Client: My target is a DUF4276 family protein from Pseudomonadota, with this sequence: MIRVYLLVEGQTEETFVNDLLQPHCAEMGLYLTPIIVSTSTGHRGGVVRYAKVKSQIERLCKQDARAYVSTLFDLYALPDDFPGKSNRDFPGAANGRCKAEFLEAKLAADIGQRNFIAHLQVHEFEALLFTRIEDFTPWVDDASMLAPLRAVRKTTAPEDINDSPQTAPSKRILAAMPHYQKTSHGPQIACAIGLHPMRAACPHFDHWLQRIEGLA

My starting design is a 66-residue minibinder: SREAAVLEMAERLARHHQGRALPVQDDPDEEFEVDRSVLRKDEDGNFVVEFADKDGKVRGTFKAKV

Here is the predicted structure of the unmutated complex.
Amino acid sequence: MIRVYLLVEGQTEETFVNDLLQPHCAEMGLYLTPIIVSTSTGHRGGVVRYAKVKSQIERLCKQDARAYVSTLFDLYALPDDFPGKSNRDFPGAANGRCKAEFLEAKLAADIGQRNFIAHLQVHEFEALLFTRIEDFTPWVDDASMLAPLRAVRKTTAPEDINDSPQTAPSKRILAAMPHYQKTSHGPQIACAIGLHPMRAACPHFDHWLQRIEGLA
Amino acid sequence: SREAAVLEMAERLARHHQGRALPVQDDPDEEFEVDRSVLRKDEDGNFVVEFADKDGKVRGTFKAKV
């Protein structure tokens, strides 16, 4: 059994890991343990300051050199002190995958631990839910409310959605489904979609999960 | 079946929020800590998950439609 500690932003991602990723990885002899990053007493989750997250990553890497440590952080919400975020060579005009790869490389270099694997979710967790809009239908009174989400998905891959000025995945979901609550609906929709369709639609996510699977 | 799949989603939802903070229904700026959840079936055959605080007041409700 190979252990992988996965730092996540909050309860949504913790539930996603526990309910969807860990059962899949366990069949391969991998044991994923999600760890919610701490930010403040009044707030739970989110990468608010990189320095605090860096210390947590380093401690995990050093406490168990036989384990692996990875991240699942939203690209959208990264703080200004995140490695590479304020660099002059940051590819600000590029697509989300290019931005994520740049920052992942900077994070990995800044951590500098051989058992660390950097991963940023392009652009946020809710991008994964665009894999299959029909799995939103239990949570809306009228499936016709989902028409705007279907229209976006018809022309845009999930990991490309955040390329326009007003259009983060979570913003689009809230506009169509005002009662959407990320921590409640997000993991349930993700589990209904499942990993196979999600990996097929989300190549950056799929590439990371292949890397994790390769540790076994 | 669709009913079984929706029930499984509702059951998962009911389990995951025990002891966690959720937004108050229709007020995303206010949160409550979940003390208890109840899963029930409504008159239309849909599943309803109700989350109550420690005083027994239902503060959050989710409908999962079959």

Where does it sit?

Consultant: On a mostly helical site that includes target residues Gln11 to Asp19, Pro138 to Asp141, and Gln181 to Ala192. The binder meets it with helix 1, strands 1 and 4, and the loop after strand 4. Every structure and change in binding here is computed, not measured.

Client: Take the best design so far as the parent sequence for each round. Is binding lost with His16Asn?

Consultant: No, it's predicted to be gained. In binder helix 1, His16 lies against target Thr15 and Asp19 and hydrogen-bonds to Asp19. Asn16 keeps that bond and the Thr15 contact, so a smaller donor may simply fit better beside the carboxylate. Asn16 joins the parent sequence.

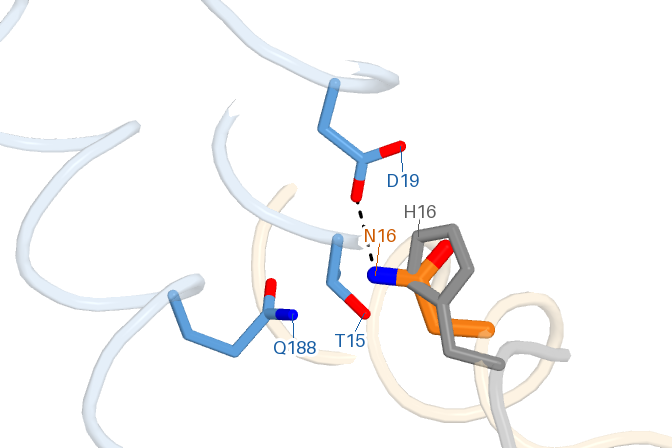
His16Asn beside target Thr15, Asp19 and Gln188, with the old side chain gray, the new one orange and target residues blue. Here and below, any dashes link polar atoms that lie close in one sampled model; the text counts only contacts that most of the models share.

Client: Is the Val6Arg + Asp29Trp + Phe62Thr variant a poorer binder than the parent sequence?

Consultant: Yes, far poorer in the prediction. In the parent, binder Val6 rests on target Pro138, loop residue Asp29 grazes target Arg44, and Phe62 in strand 4 covers target Gln181, Ser184 and His185. The variant has no reliable placement. Losing the ring is a plausible cause, but the substitutions aren't separated here.

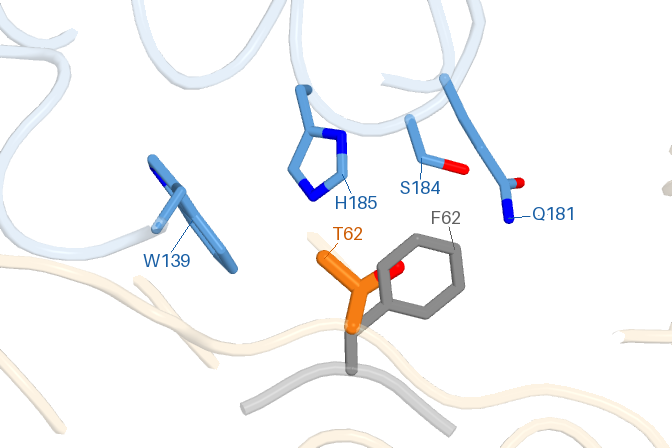
Phe62Thr overlaid on the parent pose, with target Trp139, Gln181, Ser184 and His185.

Client: Is Phe62Gln alone worth synthesizing if my goal is tighter binding?

Consultant: No, it's expected to bind far worse, and no convincing complex emerges. This does isolate binder position 62. A flexible, polar amide probably can't replace the broad nonpolar face that phenylalanine lays over target Gln181, Ser184 and His185.

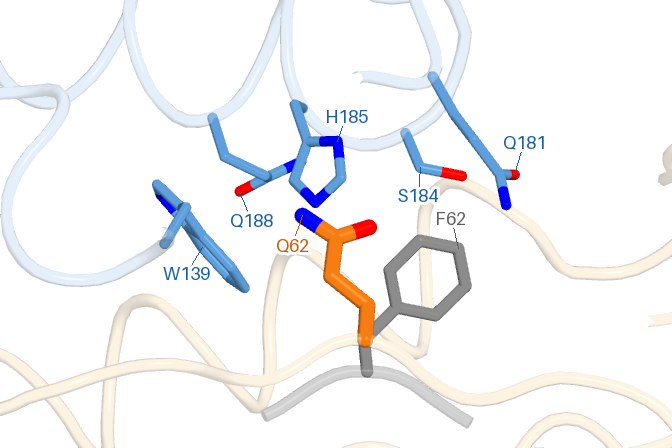
Phe62Gln overlaid on the parent pose, with target Gln181, Ser184 and His185.

Client: Is binding lost with Leu22Glu + Pro23Gln?

Consultant: Yes, predicted binding declines steeply. In binder strand 1, Leu22 only brushes target Gln11, Thr183 and Ser184, while Pro23 sits against target Gln181. The variant's position is too uncertain to give new contacts. Either the added charge or the loss of proline's rigidity could be responsible.

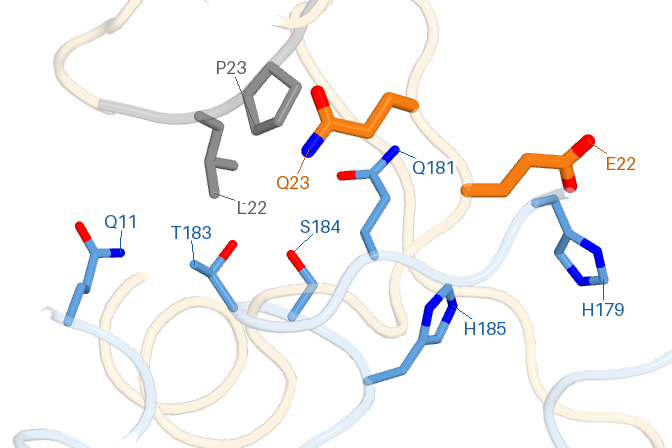
Leu22Glu + Pro23Gln overlaid on the parent pose, with target Gln11, Gln181, Thr183 and Ser184.

Client: Is Leu13Asn + Asp29Arg + Ala64Leu a poorer binder than the parent sequence?

Consultant: Yes, it's modelled as much poorer, with no dependable pose. Binder Leu13 in helix 1 nestles against target Trp139, Ser184 and Gln188, and Ala64 in strand 4 meets the same tryptophan. Adding polarity and bulk around that ring may spoil the fit. Binder Arg29 could also repel target Arg44, so the blame stays unassigned.

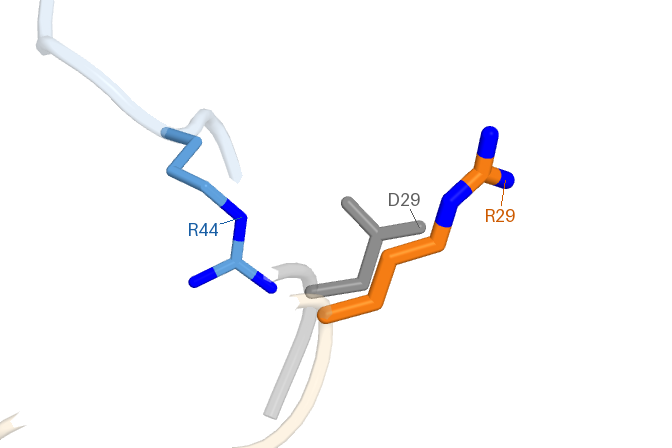
Asp29Arg overlaid on the parent pose, with target Arg44.

Client: Is Val24Arg + Gly60Gln + Lys65Arg worth synthesizing for tighter binding?

Consultant: Yes, likely worth it, as predicted binding improves. Binder Lys65 contacts target Pro138 and Asp141 and hydrogen-bonds to both backbones. Arg65 keeps the backbone bond to Pro138, bonds to the backbone of target Val140, and forms a salt bridge with Asp141. Binder position 24 makes no lasting contact either way, Gln60 newly skims target Gln181, and binder Arg20 loses a hydrogen bond to target Thr15. Arg65 pairing with the acid is an appealing explanation, though it isn't isolated. All three carry forward.

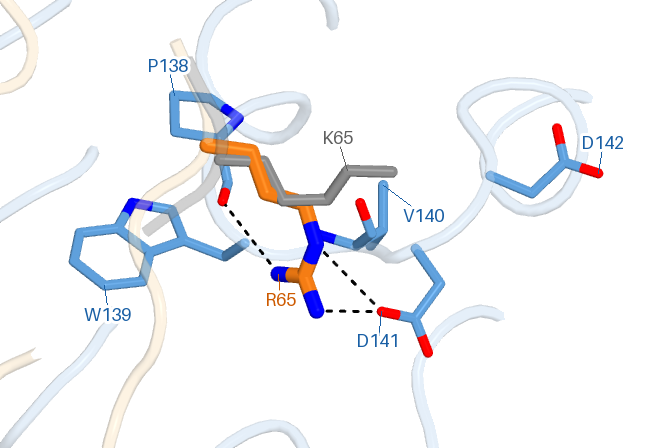
Lys65Arg with target Pro138, Val140 and Asp141.

Client: Is binding lost with His17Gln + Leu39Val?

Consultant: No, the computed result is a large gain. In this parent, binder His17 in helix 1 hydrogen-bonds to target Gln11 and Ser184 and leans on Thr183. Gln17 keeps both bonds and adds others to the side chain and backbone of Thr183, probably helped by a flexible amide that both donates and accepts. Binder position 39, in strand 2, stays off the interface. Both substitutions enter the parent sequence.

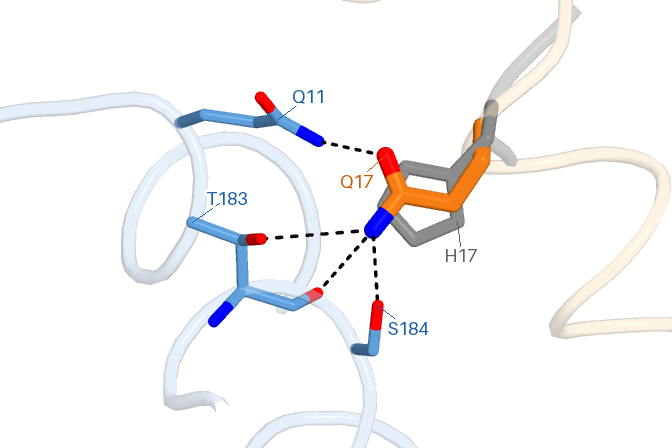
His17Gln with target Gln11, Thr183 and Ser184.

Client: Is Arg12Ala + Gln17Asp + Ala64Leu a poorer binder than that parent?

Consultant: Yes, far poorer by prediction, and it docks differently. Binder Arg12 normally lies along target Asp19, Gln188 and Cys191, hydrogen-bonding to Gln188. Now Ala12 meets target Asp64, Asp17 grazes target Gln63, and Leu64 grazes target Thr33 and Ile35. Changing three interface residues together seems to cost the original site.

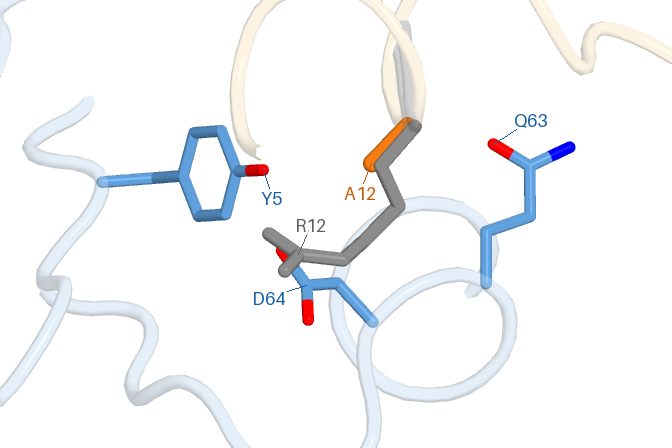
Arg12Ala with target Tyr5, Gln63 and Asp64, the parent overlaid on the variant's pose.

Client: Is Ala21Pro + Ala52Lys + Ala64Leu worth making for tighter binding?

Consultant: No, it's predicted to bind far worse. Binder positions 21 and 52 have no stable target contact before or after. Leu64 still meets target Trp139, but the binder shifts: Gln17 loses hydrogen bonds to target Thr183 and Ser184, and Arg65 loses its bond to target Val140. Leucine may act as a wedge, or proline may distort strand 1.

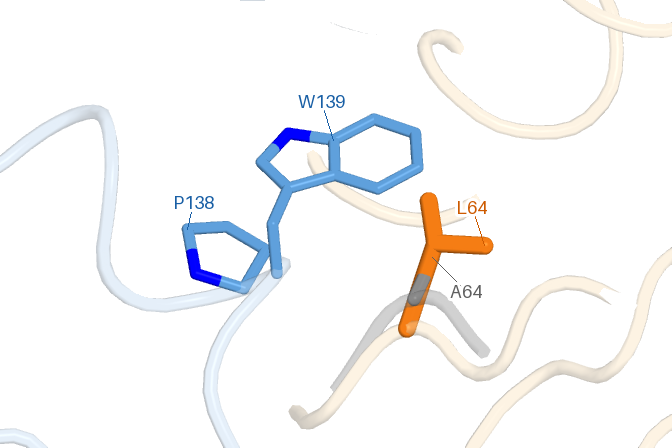
Ala64Leu with target Pro138 and Trp139.

Client: Is binding lost with Arg2Leu?

Consultant: Yes, modelled binding declines. Binder Arg2, at the start of helix 1, lightly touches target Thr137 and Pro138, and Leu2 doesn't. A hydrogen bond from binder Gln17 to target Thr183 also disappears, though the local contacts don't explain why.

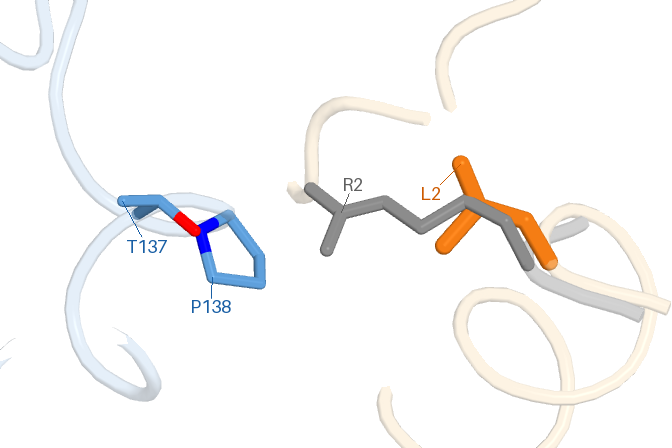
Arg2Leu with target Thr137 and Pro138.

Client: Is the Gln17His variant a poorer binder than the parent sequence?

Consultant: Yes, it's predicted to be poorer. Binder His17 still bonds to target Gln11 and Ser184 but merely rests on Thr183, and binder Pro23 loses contact with target Gln181. Because Val39 stays, this isolates glutamine's advantage, which probably comes from its bonds to Thr183.

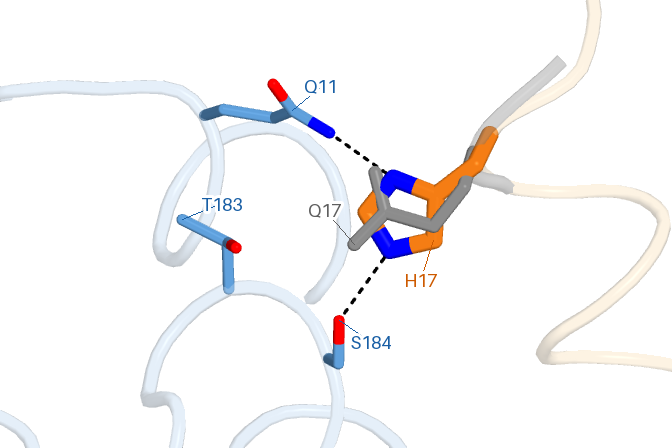
Gln17His with target Gln11, Thr183 and Ser184.

Client: Is Arg2Lys worth synthesizing if I want tighter binding?

Consultant: Probably not; predicted binding looks unchanged, so Arg2 stays. Like leucine, lysine gives up the faint contact with target Thr137 and Pro138, which suggests that contact contributes little.

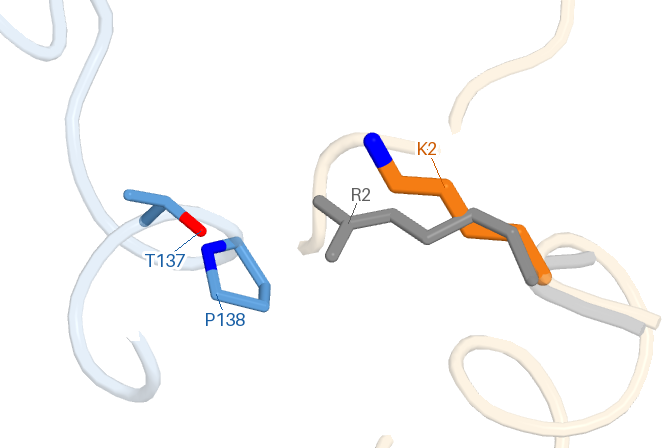
Arg2Lys with target Thr137 and Pro138.

Client: Is binding lost with Arg12Tyr?

Consultant: Yes, expected binding falls sharply, and the binder can't be placed with confidence. Arginine offers a flexible chain along target Cys191, a donor for Gln188 and a positive charge near Asp19. A rigid, neutral ring may suit neither the shape nor the charge there.

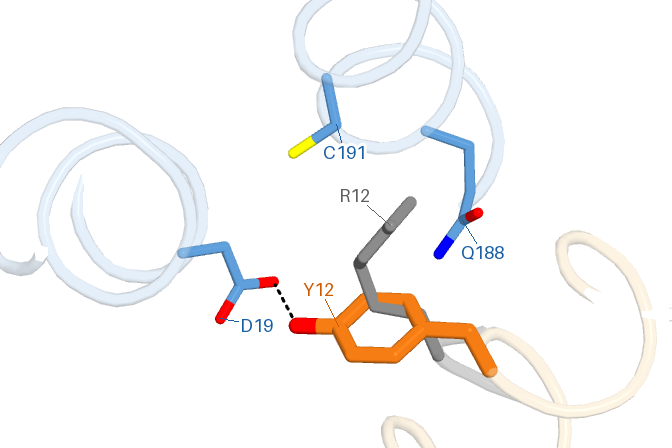
Arg12Tyr with target Asp19, Gln188 and Cys191.

Client: Is Arg12Ala + Arg20Asn + Ala64Gly a poorer binder than the parent sequence?

Consultant: Yes, much poorer as computed, with no trustworthy pose. Besides truncating binder Arg12, it replaces Arg20 in strand 1, which lies against target Gln11 and forms a salt bridge with Glu14. It also removes the Ala64 methyl that meets target Trp139. Any of these losses could matter.

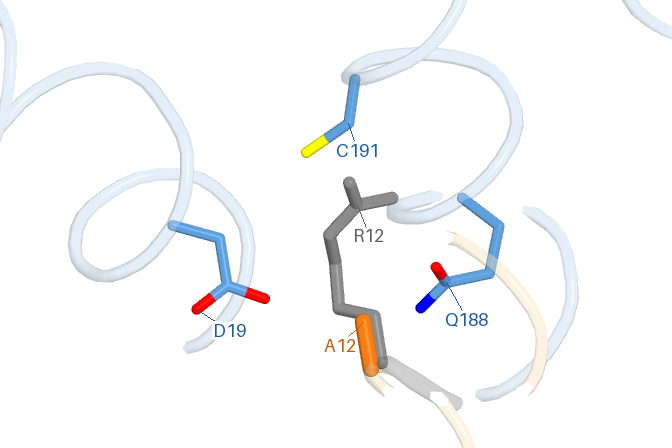
Arg12Ala overlaid on the parent pose, with target Asp19, Gln188 and Cys191.

Client: Is Arg2Gly worth making for tighter binding?

Consultant: Probably not; modelled binding is about the same, and the parent sequence stands. The light touch on target Thr137 and Pro138 goes, as does binder Arg12's contact with target Asp19. Since glycine is tolerated, lost charge alone can't explain the leucine result.

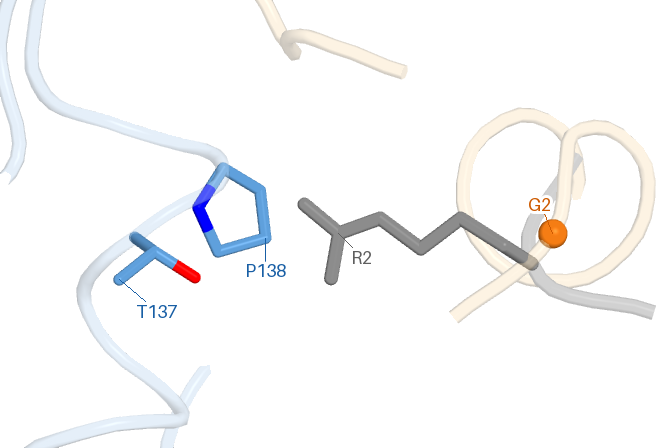
Arg2Gly with target Thr137 and Pro138.

Client: Is binding lost with Glu8Ala + Gln17His + Glu50Asp?

Consultant: Yes, it's predicted to decline. Binder positions 8, in helix 1, and 50, in strand 3, hold no lasting target contact. His17 again lacks the bonds to target Thr183, and binder Pro23 again leaves target Gln181. That mirrors Gln17His alone, which could account for the decline.

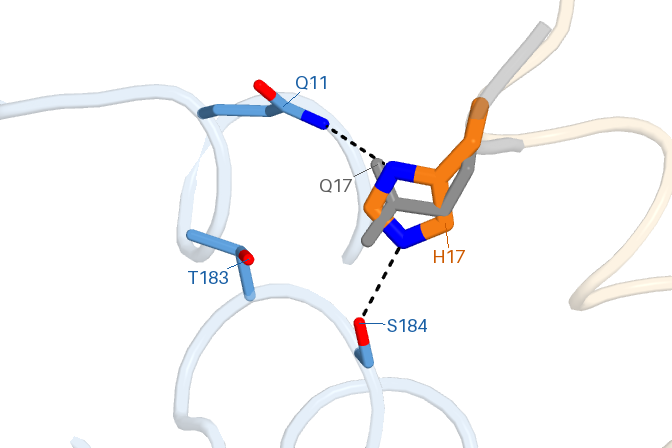
Gln17His beside target Gln11, Thr183 and Ser184.

Client: Is Gln17Ser + Lys63Leu a poorer binder than the parent sequence?

Consultant: Yes, far poorer in the model, and its placement is uncertain. Serine may be too short to span target Gln11, Thr183 and Ser184. Binder Lys63 in strand 4 only skims target Pro138 and Trp139, but its replacement may contribute too.

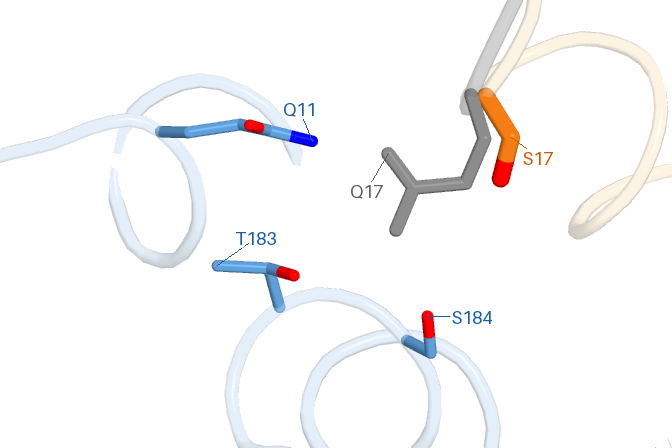
Gln17Ser overlaid on the parent pose, with target Gln11, Thr183 and Ser184.

Client: Is Met9Leu worth synthesizing for tighter binding?

Consultant: Probably not; computed binding looks unchanged. Binder Met9 in helix 1 lies on target Pro138 and Trp139, whereas Leu9 meets Trp139, Gln188 and Ala192. Binder Arg12 loses its contacts with target Asp19 and Gln188, hydrogen bond included. The new packing may compensate, or those particular contacts may be dispensable. Met9 stays.

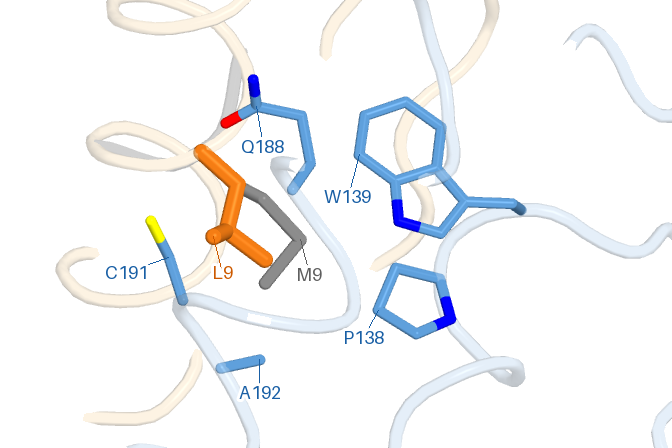
Met9Leu with target Pro138, Trp139, Gln188 and Ala192.

Client: Which design is best overall?

Consultant: The one carrying His16Asn + His17Gln + Val24Arg + Leu39Val + Gly60Gln + Lys65Arg, predicted to bind far better than the start: SREAAVLEMAERLARNQQGRALPRQDDPDEEFEVDRSVVRKDEDGNFVVEFADKDGKVRQTFKARV

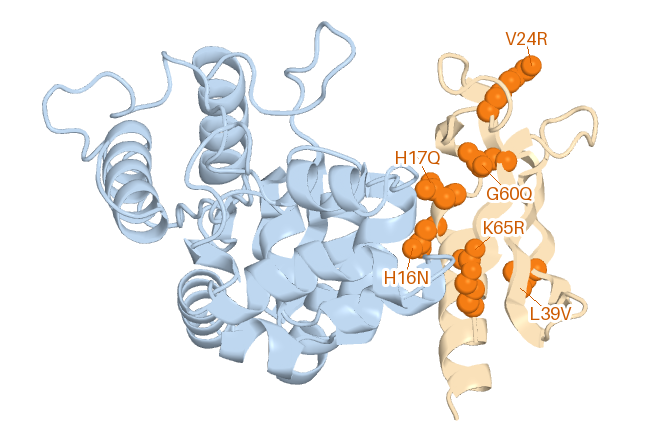
The whole final complex, with the target pale blue, the binder pale orange and side chains that differ from the start as orange spheres.

Client: What does this target want from a binder?

Consultant: The predictions favor amides on binder helix 1: Asn16 for target Asp19, and Gln17 bridging target Gln11, Thr183 and Ser184. They also favor keeping the binder's aromatic Phe62 over target Gln181, Ser184 and His185, and its long, positive Arg12 near Asp19 and Gln188. Single substitutions support each choice.

Around target Trp139 they favor nonpolar binder residues: methionine or leucine at 9 and, less certainly, Leu13 and a small Ala64. Binder Arg20 and Arg65 pair with target Glu14 and Asp141, and binder Pro23 meets target Gln181, but that evidence comes from combined substitutions.

The predictions argue against tyrosine at binder position 12, histidine at 17, glutamine at 62 and, for unclear reasons, leucine at 2. Short side chains at 17 and leucine at 64 also deserve caution: they appear only in combinations, but all of those are predicted to bind far worse.